Q: What surface of the target does the binder cover?

A: A patch of strands and neighbouring loops on an AMMECR1 domain-containing protein from Clostridium, where hydrophobic side chains lie among charged ones. All structures and binding changes here are a computer model's predictions, not observations.

Q: Here is the target: MENILDRDLILPSYCSIKGSNRYEDIYAKLARQSLEHYFKKGVYLRIPLVHEKMLKEREGVLVLIKKHGEVRGCKGTVHPATDCIAREIIKNVVEAGRGNNKFSKVRKEELAELEYSIYIIHDVKTAKKEELNPKRYGIFVKAGSKSSCLLPNVYGVETAERQLERALKKAGISEDEEYTIEKFEVIKRGYRG

And the starting binder, a 63-residue minibinder: QEEELSEEEIEEIVKEMRQLLKGKDFEMFFELFRKIYRRNRDNKKVRKALEELEEELINVLFQ

Predicted complex (target, then binder):
Amino acid sequence: MENILDRDLILPSYCSIKGSNRYEDIYAKLARQSLEHYFKKGVYLRIPLVHEKMLKEREGVLVLIKKHGEVRGCKGTVHPATDCIAREIIKNVVEAGRGNNKFSKVRKEELAELEYSIYIIHDVKTAKKEELNPKRYGIFVKAGSKSSCLLPNVYGVETAERQLERALKKAGISEDEEYTIEKFEVIKRGYRG
Amino acid sequence: QEEELSEEEIEEIVKEMRQLLKGKDFEMFFELFRKIYRRNRDNKKVRKALEELEEELINVLFQ
Repeated sequence: MENILDRDLILPSYCSIKGSNRYEDIYAKLARQSLEHYFKKGVYLRIPLVHEKMLKEREGVLVLIKKHGEVRGCKGTVHPATDCIAREIIKNVVEAGRGNNKFSKVRKEELAELEYSIYIIHDVKTAKKEELNPKRYGIFVKAGSKSSCLLPNVYGVETAERQLERALKKAGISEDEEYTIEKFEVIKRGYRG
Repeated sequence: QEEELSEEEIEEIVKEMRQLLKGKDFEMFFELFRKIYRRNRDNKKVRKALEELEEELINVLFQ
């Protein structure tokens, strides 16, 4: 019954979440549609009509599911695992809702109470130590199978040296190992008002 | 009926919540987060502080 003119175009709009009316952008709305679709159908949402940027760009995406202002689930990728931002959101929100050792699985009854925050991991590039700036860039470090990342603006991480030290420790990489550094920016999407 | 927090009270609570993250006491972190959010979500300073703590939490969780 559907044709291209009848497909759901993702547009930002106001939505009601537990009695609050919030402006939900296209990134958060896609995440919501994906998780709700998965509960209803048991398969991933096919990419709906979205802005061209979301179809053309491949970037990692961190999806945060929130309930009553609190983090309810979290899943992200620094390096994209899919062919575009839209598909990355579609898959990562389902993983965020699946739960882990820190978050129980999202239940169908909770869906109407959820908010979705989207962090785009933008412009990942190889970096030298001198190019690091913890106020502006996150970093990703890797040595063999060991890796970790830190977002920008981490409390207590005010110098490039501290940022690198923290990331290496988090990854279990000693300073003597051969490791690589990448830096990235973070673009936040979600709600206004 | 709940009272608005003073700037000093906010700073003290934020310090405590950071210690909870450092100790990976997520249950207590979330419990305090909920208490503060419920009582003060219209307070601009509190919202900003909770957003910062959220990002710190994400860094603990996101690999």

In which direction do the binder mutations Glu55 to Pro and Leu57 to Pro push predicted binding?

A: Sharply downward, so the starting design remains the current lead. Glu55 forms a salt bridge with the target's Lys188, and Leu57 rests on its Val71. The mutant has no reliable bound structure, probably because two prolines disrupt the binder's third helix.

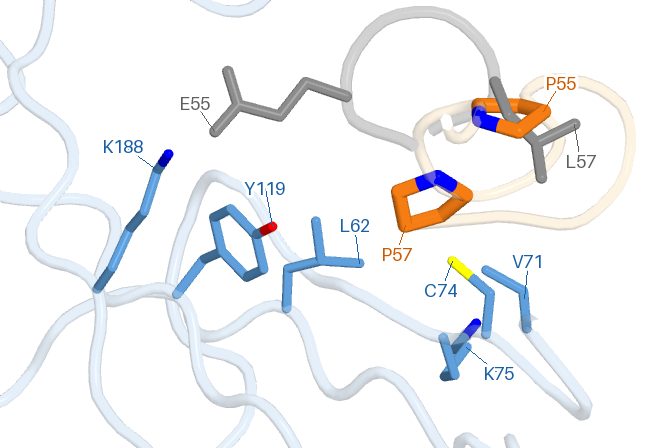
Glu55 to Pro and Leu57 to Pro, overlaid on the earlier pose near the target's Val71 and Lys188, with old side chains gray, new ones orange and target residues blue. Dashes in these pictures mark polar contacts in a single prediction; the text goes by what most predictions agree on, which may be fewer bonds.

Q: Before I order Glu55 to Ile, is it predicted to hurt binding?

A: No, it is predicted to help, and this mutant becomes the current lead. Ile55 trades the salt bridge for contact with the target's Leu151 and Val154, which likely suit a hydrophobic neighbour. The binder's Glu54 takes over the bridge to Lys188 and gains a hydrogen bond to the target's Tyr119.

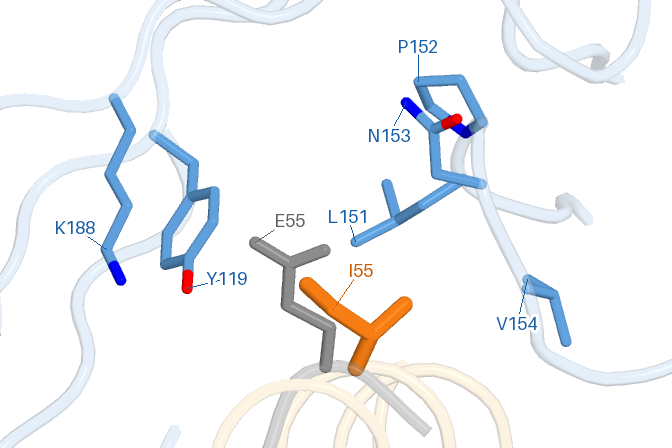
Glu55 to Ile beside the target's Leu151, Val154 and Lys188.

Q: Could Glu56 to Arg cost the binder some grip?

A: Yes, the predicted grip loosens greatly. Glu56 lies against the target's Tyr155. Arg56 hydrogen-bonds to that residue's backbone but brings a positive charge near the target's Arg166, and repulsion may outweigh the new bond.

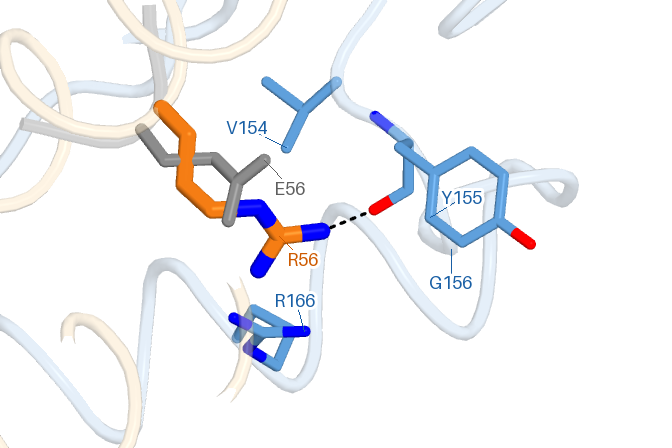
Glu56 to Arg with the target's Tyr155 and Arg166.

Q: Which way do Glu2 to Leu and Asn59 to Ala move binding?

A: Predicted binding stays about level, and neither is kept. Binder position 2 has no lasting target contact either way. Ala59 gives up asparagine's contacts with the target's Leu150 and Leu151, including a hydrogen bond, but its backbone still bonds to the target's Lys170. The asparagine side chain may be dispensable.

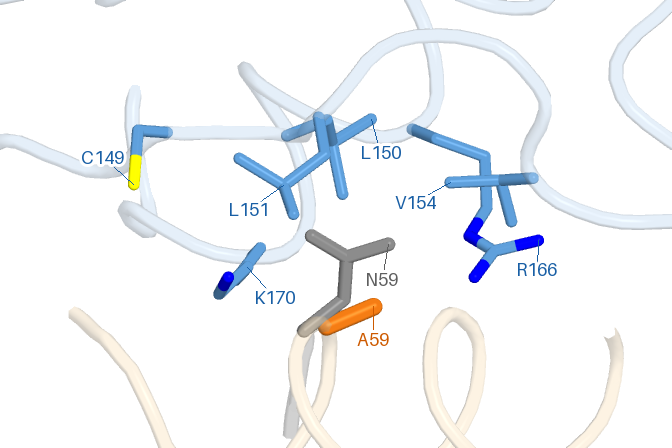
Asn59 to Ala near the target's Leu150, Leu151 and Lys170.

Q: Would Phe26 to Leu with Phe62 to Met hurt binding?

A: No, predicted binding improves, and both enter the current lead. Leu26, in the second helix, keeps the contact with the target's Lys102. Met62, in the binder's tail, still meets the target's Leu62, Gly76 and Cys149 but leaves Thr77 and Val78. Flexible methionine may fit more comfortably, though neither mutation can be credited separately.

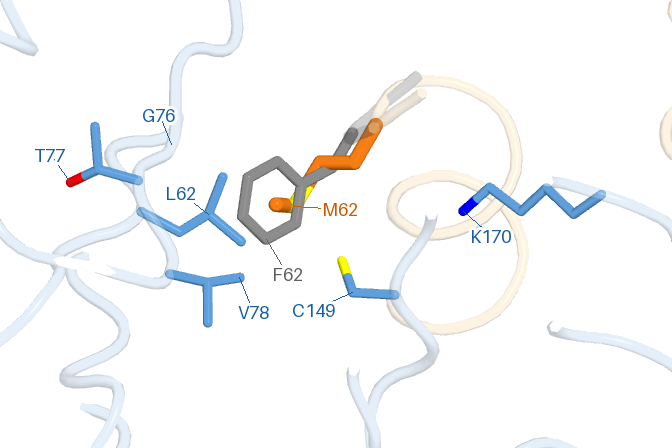
Phe62 to Met among the target's Leu62, Gly76, Thr77, Val78 and Cys149.

Q: Could Arg18 to Tyr with Ile58 to Asn loosen the grip?

A: Yes, severely, in the prediction. Arg18 reaches from the first helix to the target's Tyr155, while Ile58 nestles among the target's Leu62, Leu64, Tyr119 and Leu151. The mutant finds no convincing placement. A polar amide in that greasy pocket is a plausible cause, but Tyr18 may contribute.

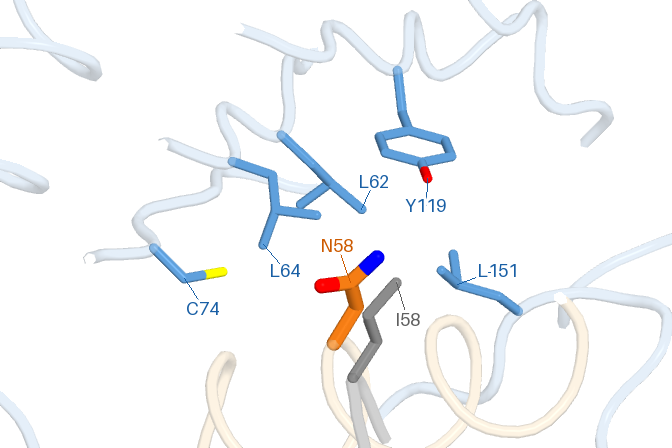
Ile58 to Asn among the target's Leu62, Leu64, Tyr119 and Leu151.

Q: Where do Glu54 to Asn and Asn59 to Asp send binding?

A: Far downward in the model, which yields no dependable complex. Neutral Asn54 cannot replace Glu54's salt bridges to the target's Lys66 and Lys188. Asp59 would put a charge where asparagine touches the target's Leu150 and Leu151. Either could be responsible.

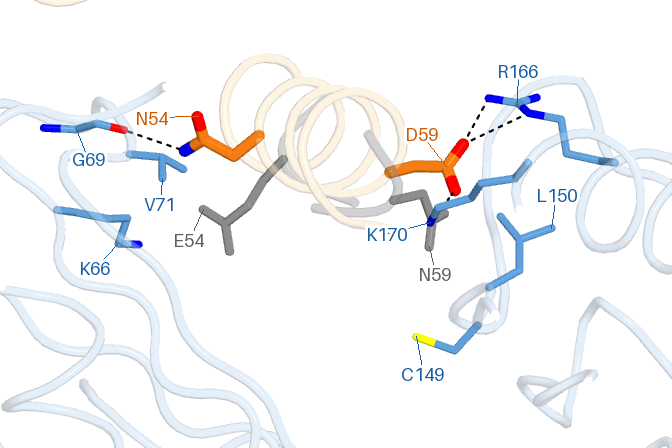
Glu54 to Asn and Asn59 to Asp near the target's Lys66, Leu150 and Lys170.

Q: Before I order Glu11 to Asp with Asn59 to Ala, should I expect harm?

A: No, predicted binding improves, and the pair joins the current lead. Position 11, in the first helix, stays clear of the target, and Ala59 again keeps only its backbone bond to the target's Lys170. The contacts don't explain the gain. Ala59 appeared earlier in a neutral mutant, so Asp11 or the intervening mutations may matter.

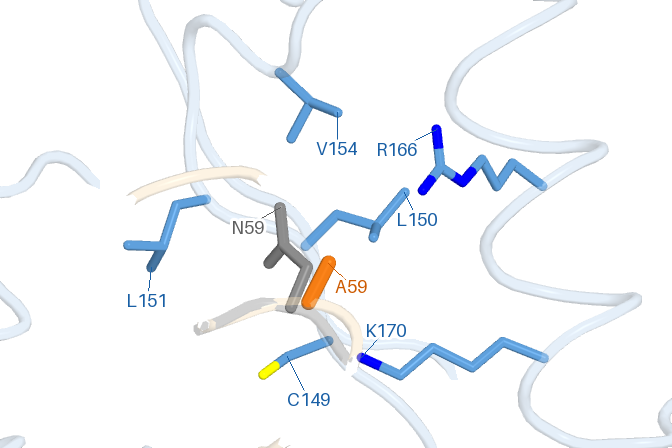
Asn59 to Ala beside the target's Leu150, Leu151 and Lys170.

Q: Could Arg47 to Gln with Glu56 to Met cost some grip?

A: Yes, the modelled grip loosens. Arg47, in the third helix, has no stable target contact, and Gln47 only grazes the target's Gly193. Met56 lies on the target's Tyr155 as glutamate does. Losing a negative charge near the target's Arg166 might matter, but this pair cannot establish that.

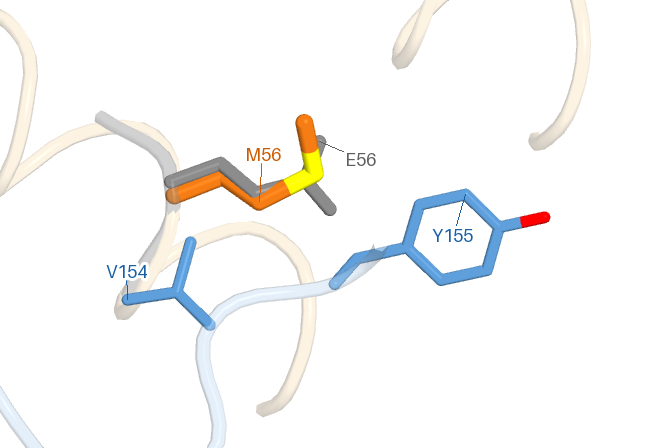
Glu56 to Met with the target's Val154 and Tyr155.

Q: In which direction do Glu7 to Asp and Glu56 to Met push binding?

A: Downward, by prediction. Position 7 in the first helix stays off the target, and Met56 keeps the Tyr155 contact. The binder's Phe30 loses the target's Val71 while its Gln63 gains Lys170, shifts that offer no clear explanation.

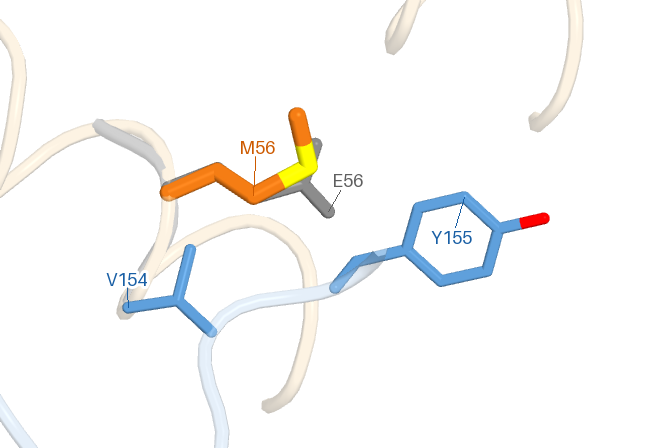
Glu56 to Met next to the target's Val154 and Tyr155.

Q: Would ordering Ile58 to Leu mean weaker predicted binding?

A: Yes, the prediction is much weaker. Leu58 touches the same four pocket residues, but the binder's Phe30 slips off the target's Val71, and Met62 off Gly76. Leucine branches farther from the backbone than isoleucine, which may change how the helix sits. Hydrophobicity alone seems insufficient here.

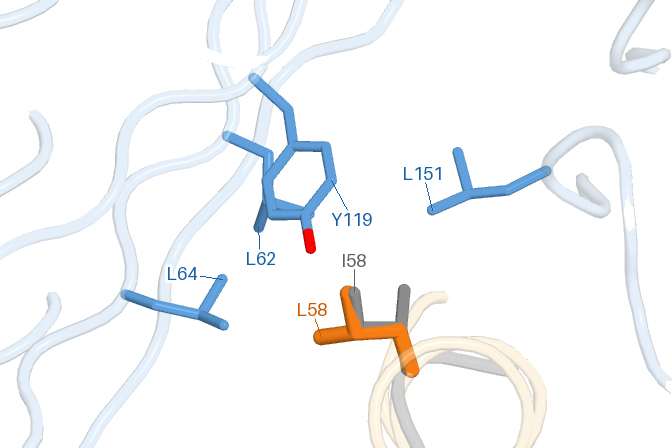
Ile58 to Leu among the target's Leu62, Leu64, Tyr119 and Leu151.

Q: Could Glu56 to Met on its own loosen the grip?

A: Yes, the predicted loss is large. Glutamate rests on the target's Tyr155, whereas this mutant has no trustworthy bound arrangement. That points to Met56 as a liability in the two earlier pairs, although their milder losses are unexplained.

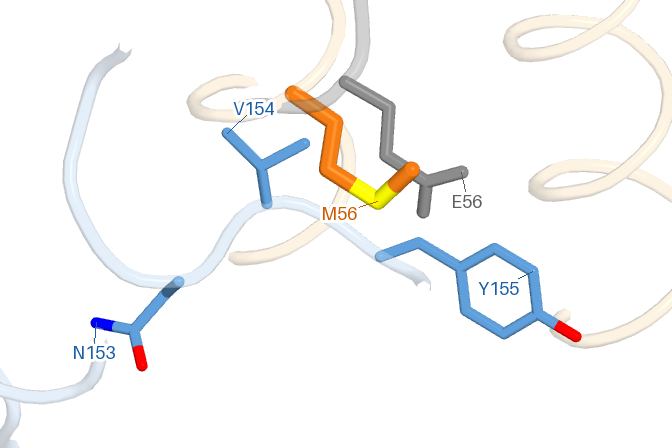
Glu56 to Met near the target's Asn153, Val154 and Tyr155.

Q: Which way does Leu61 to Thr take binding?

A: Downward in the model. Leu61, at the end of the third helix, spans the target's Cys74, Lys102 and Phe103. Shorter, more polar threonine reaches only Phe103. The binder's Gln63 gains hydrogen bonds to the target's backbone at Ser147 and Cys149, apparently too little compensation.

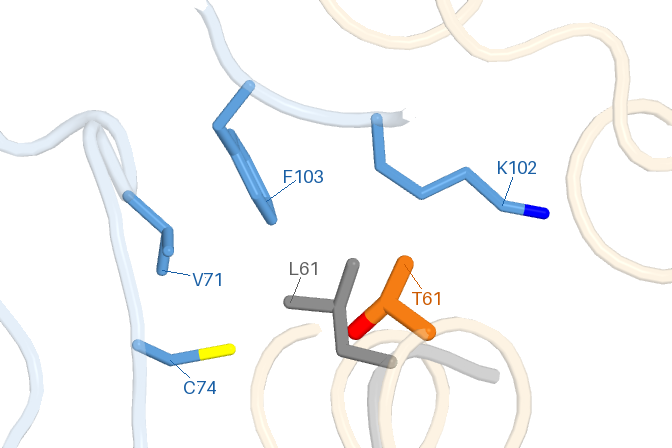
Leu61 to Thr with the target's Cys74, Lys102 and Phe103.

Q: Before I order Phe29 to Tyr with Glu56 to Met, does the pair hurt?

A: No, it is predicted to be essentially neutral, and the current lead stands. Position 29, in the second helix, holds no lasting target contact with either ring, and Met56 rests on the target's Tyr155. Tyr29 may offset the methionine indirectly, but the contacts don't show how.

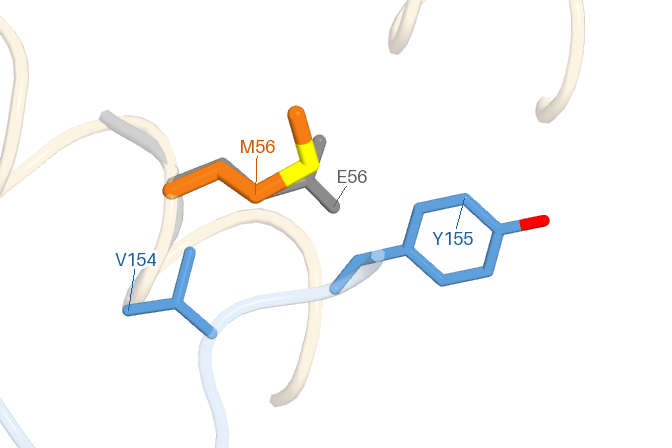
Glu56 to Met alongside the target's Val154 and Tyr155.

Q: Could Ile55 to Val with Ile58 to Trp cost some grip?

A: Yes, the computed grip weakens. Val55 keeps the target's Leu151 and Val154 but loses Tyr119, which Ile55 reaches in the current lead. Trp58 adds the target's Val63 and Cys74, while the binder's Met62 loses Gly76. The large ring may crowd the pocket, or valine may be too short.

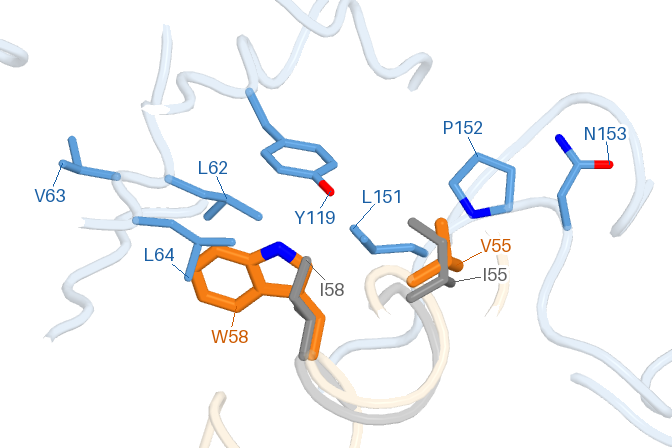
Ile55 to Val and Ile58 to Trp near the target's Leu62, Val63, Leu64, Tyr119 and Leu151.

Q: Where do Arg34 to Lys and Glu52 to Pro push binding?

A: Steeply downward in the prediction, with no credible complex. Arg34, in the second helix, forms a salt bridge with the target's Glu70, and Glu52 merely brushes its Tyr155. Lysine preserves the charge, so proline inside the third helix is the likelier cause, though the pair cannot settle it.

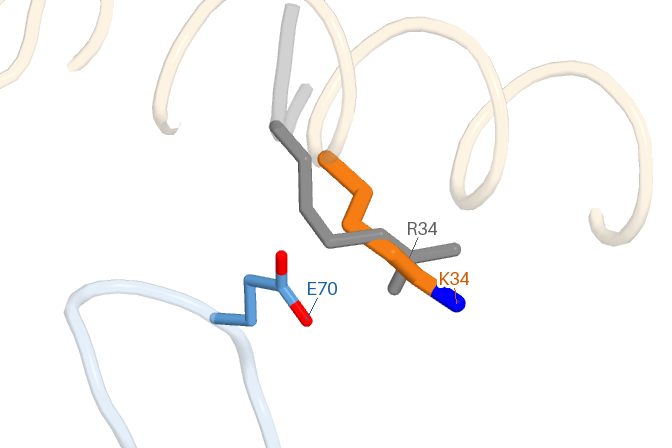
Arg34 to Lys with the target's Glu70.

Q: Which design comes out best overall?

A: The one carrying Glu11 to Asp, Phe26 to Leu, Glu55 to Ile, Asn59 to Ala and Phe62 to Met. It is predicted to bind far better than the start, with a confidently modelled interface.

Its sequence is: QEEELSEEEIDEIVKEMRQLLKGKDLEMFFELFRKIYRRNRDNKKVRKALEELEIELIAVLMQ

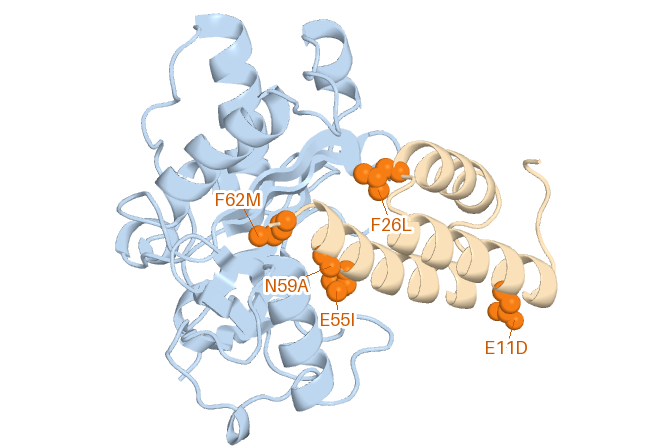
The final complex, with the target pale blue, the binder pale orange and side chains that differ from the start as orange spheres.

Q: What does this target want from a binder?

A: The predictions favor a hydrophobic face on the third helix: isoleucine at 58 for the pocket around the target's Leu64 and Leu151, isoleucine at 55 against Leu151 and Val154, and leucine at 61 against Cys74 and Phe103. Alanine suffices at 59, and methionine at 62 does well together with leucine at 26.

Around that face, they favor glutamate at 54, between the target's Lys66 and Lys188, and at 56, beside its Tyr155. The binder's Phe30, Phe33, Arg34 and Tyr37 cover the target's stretch from His68 to Val71, though their individual worth is untested.

The predictions argue against proline in the third helix, arginine or (usually) methionine at 56, threonine at 61, and replacing Ile58, even with leucine.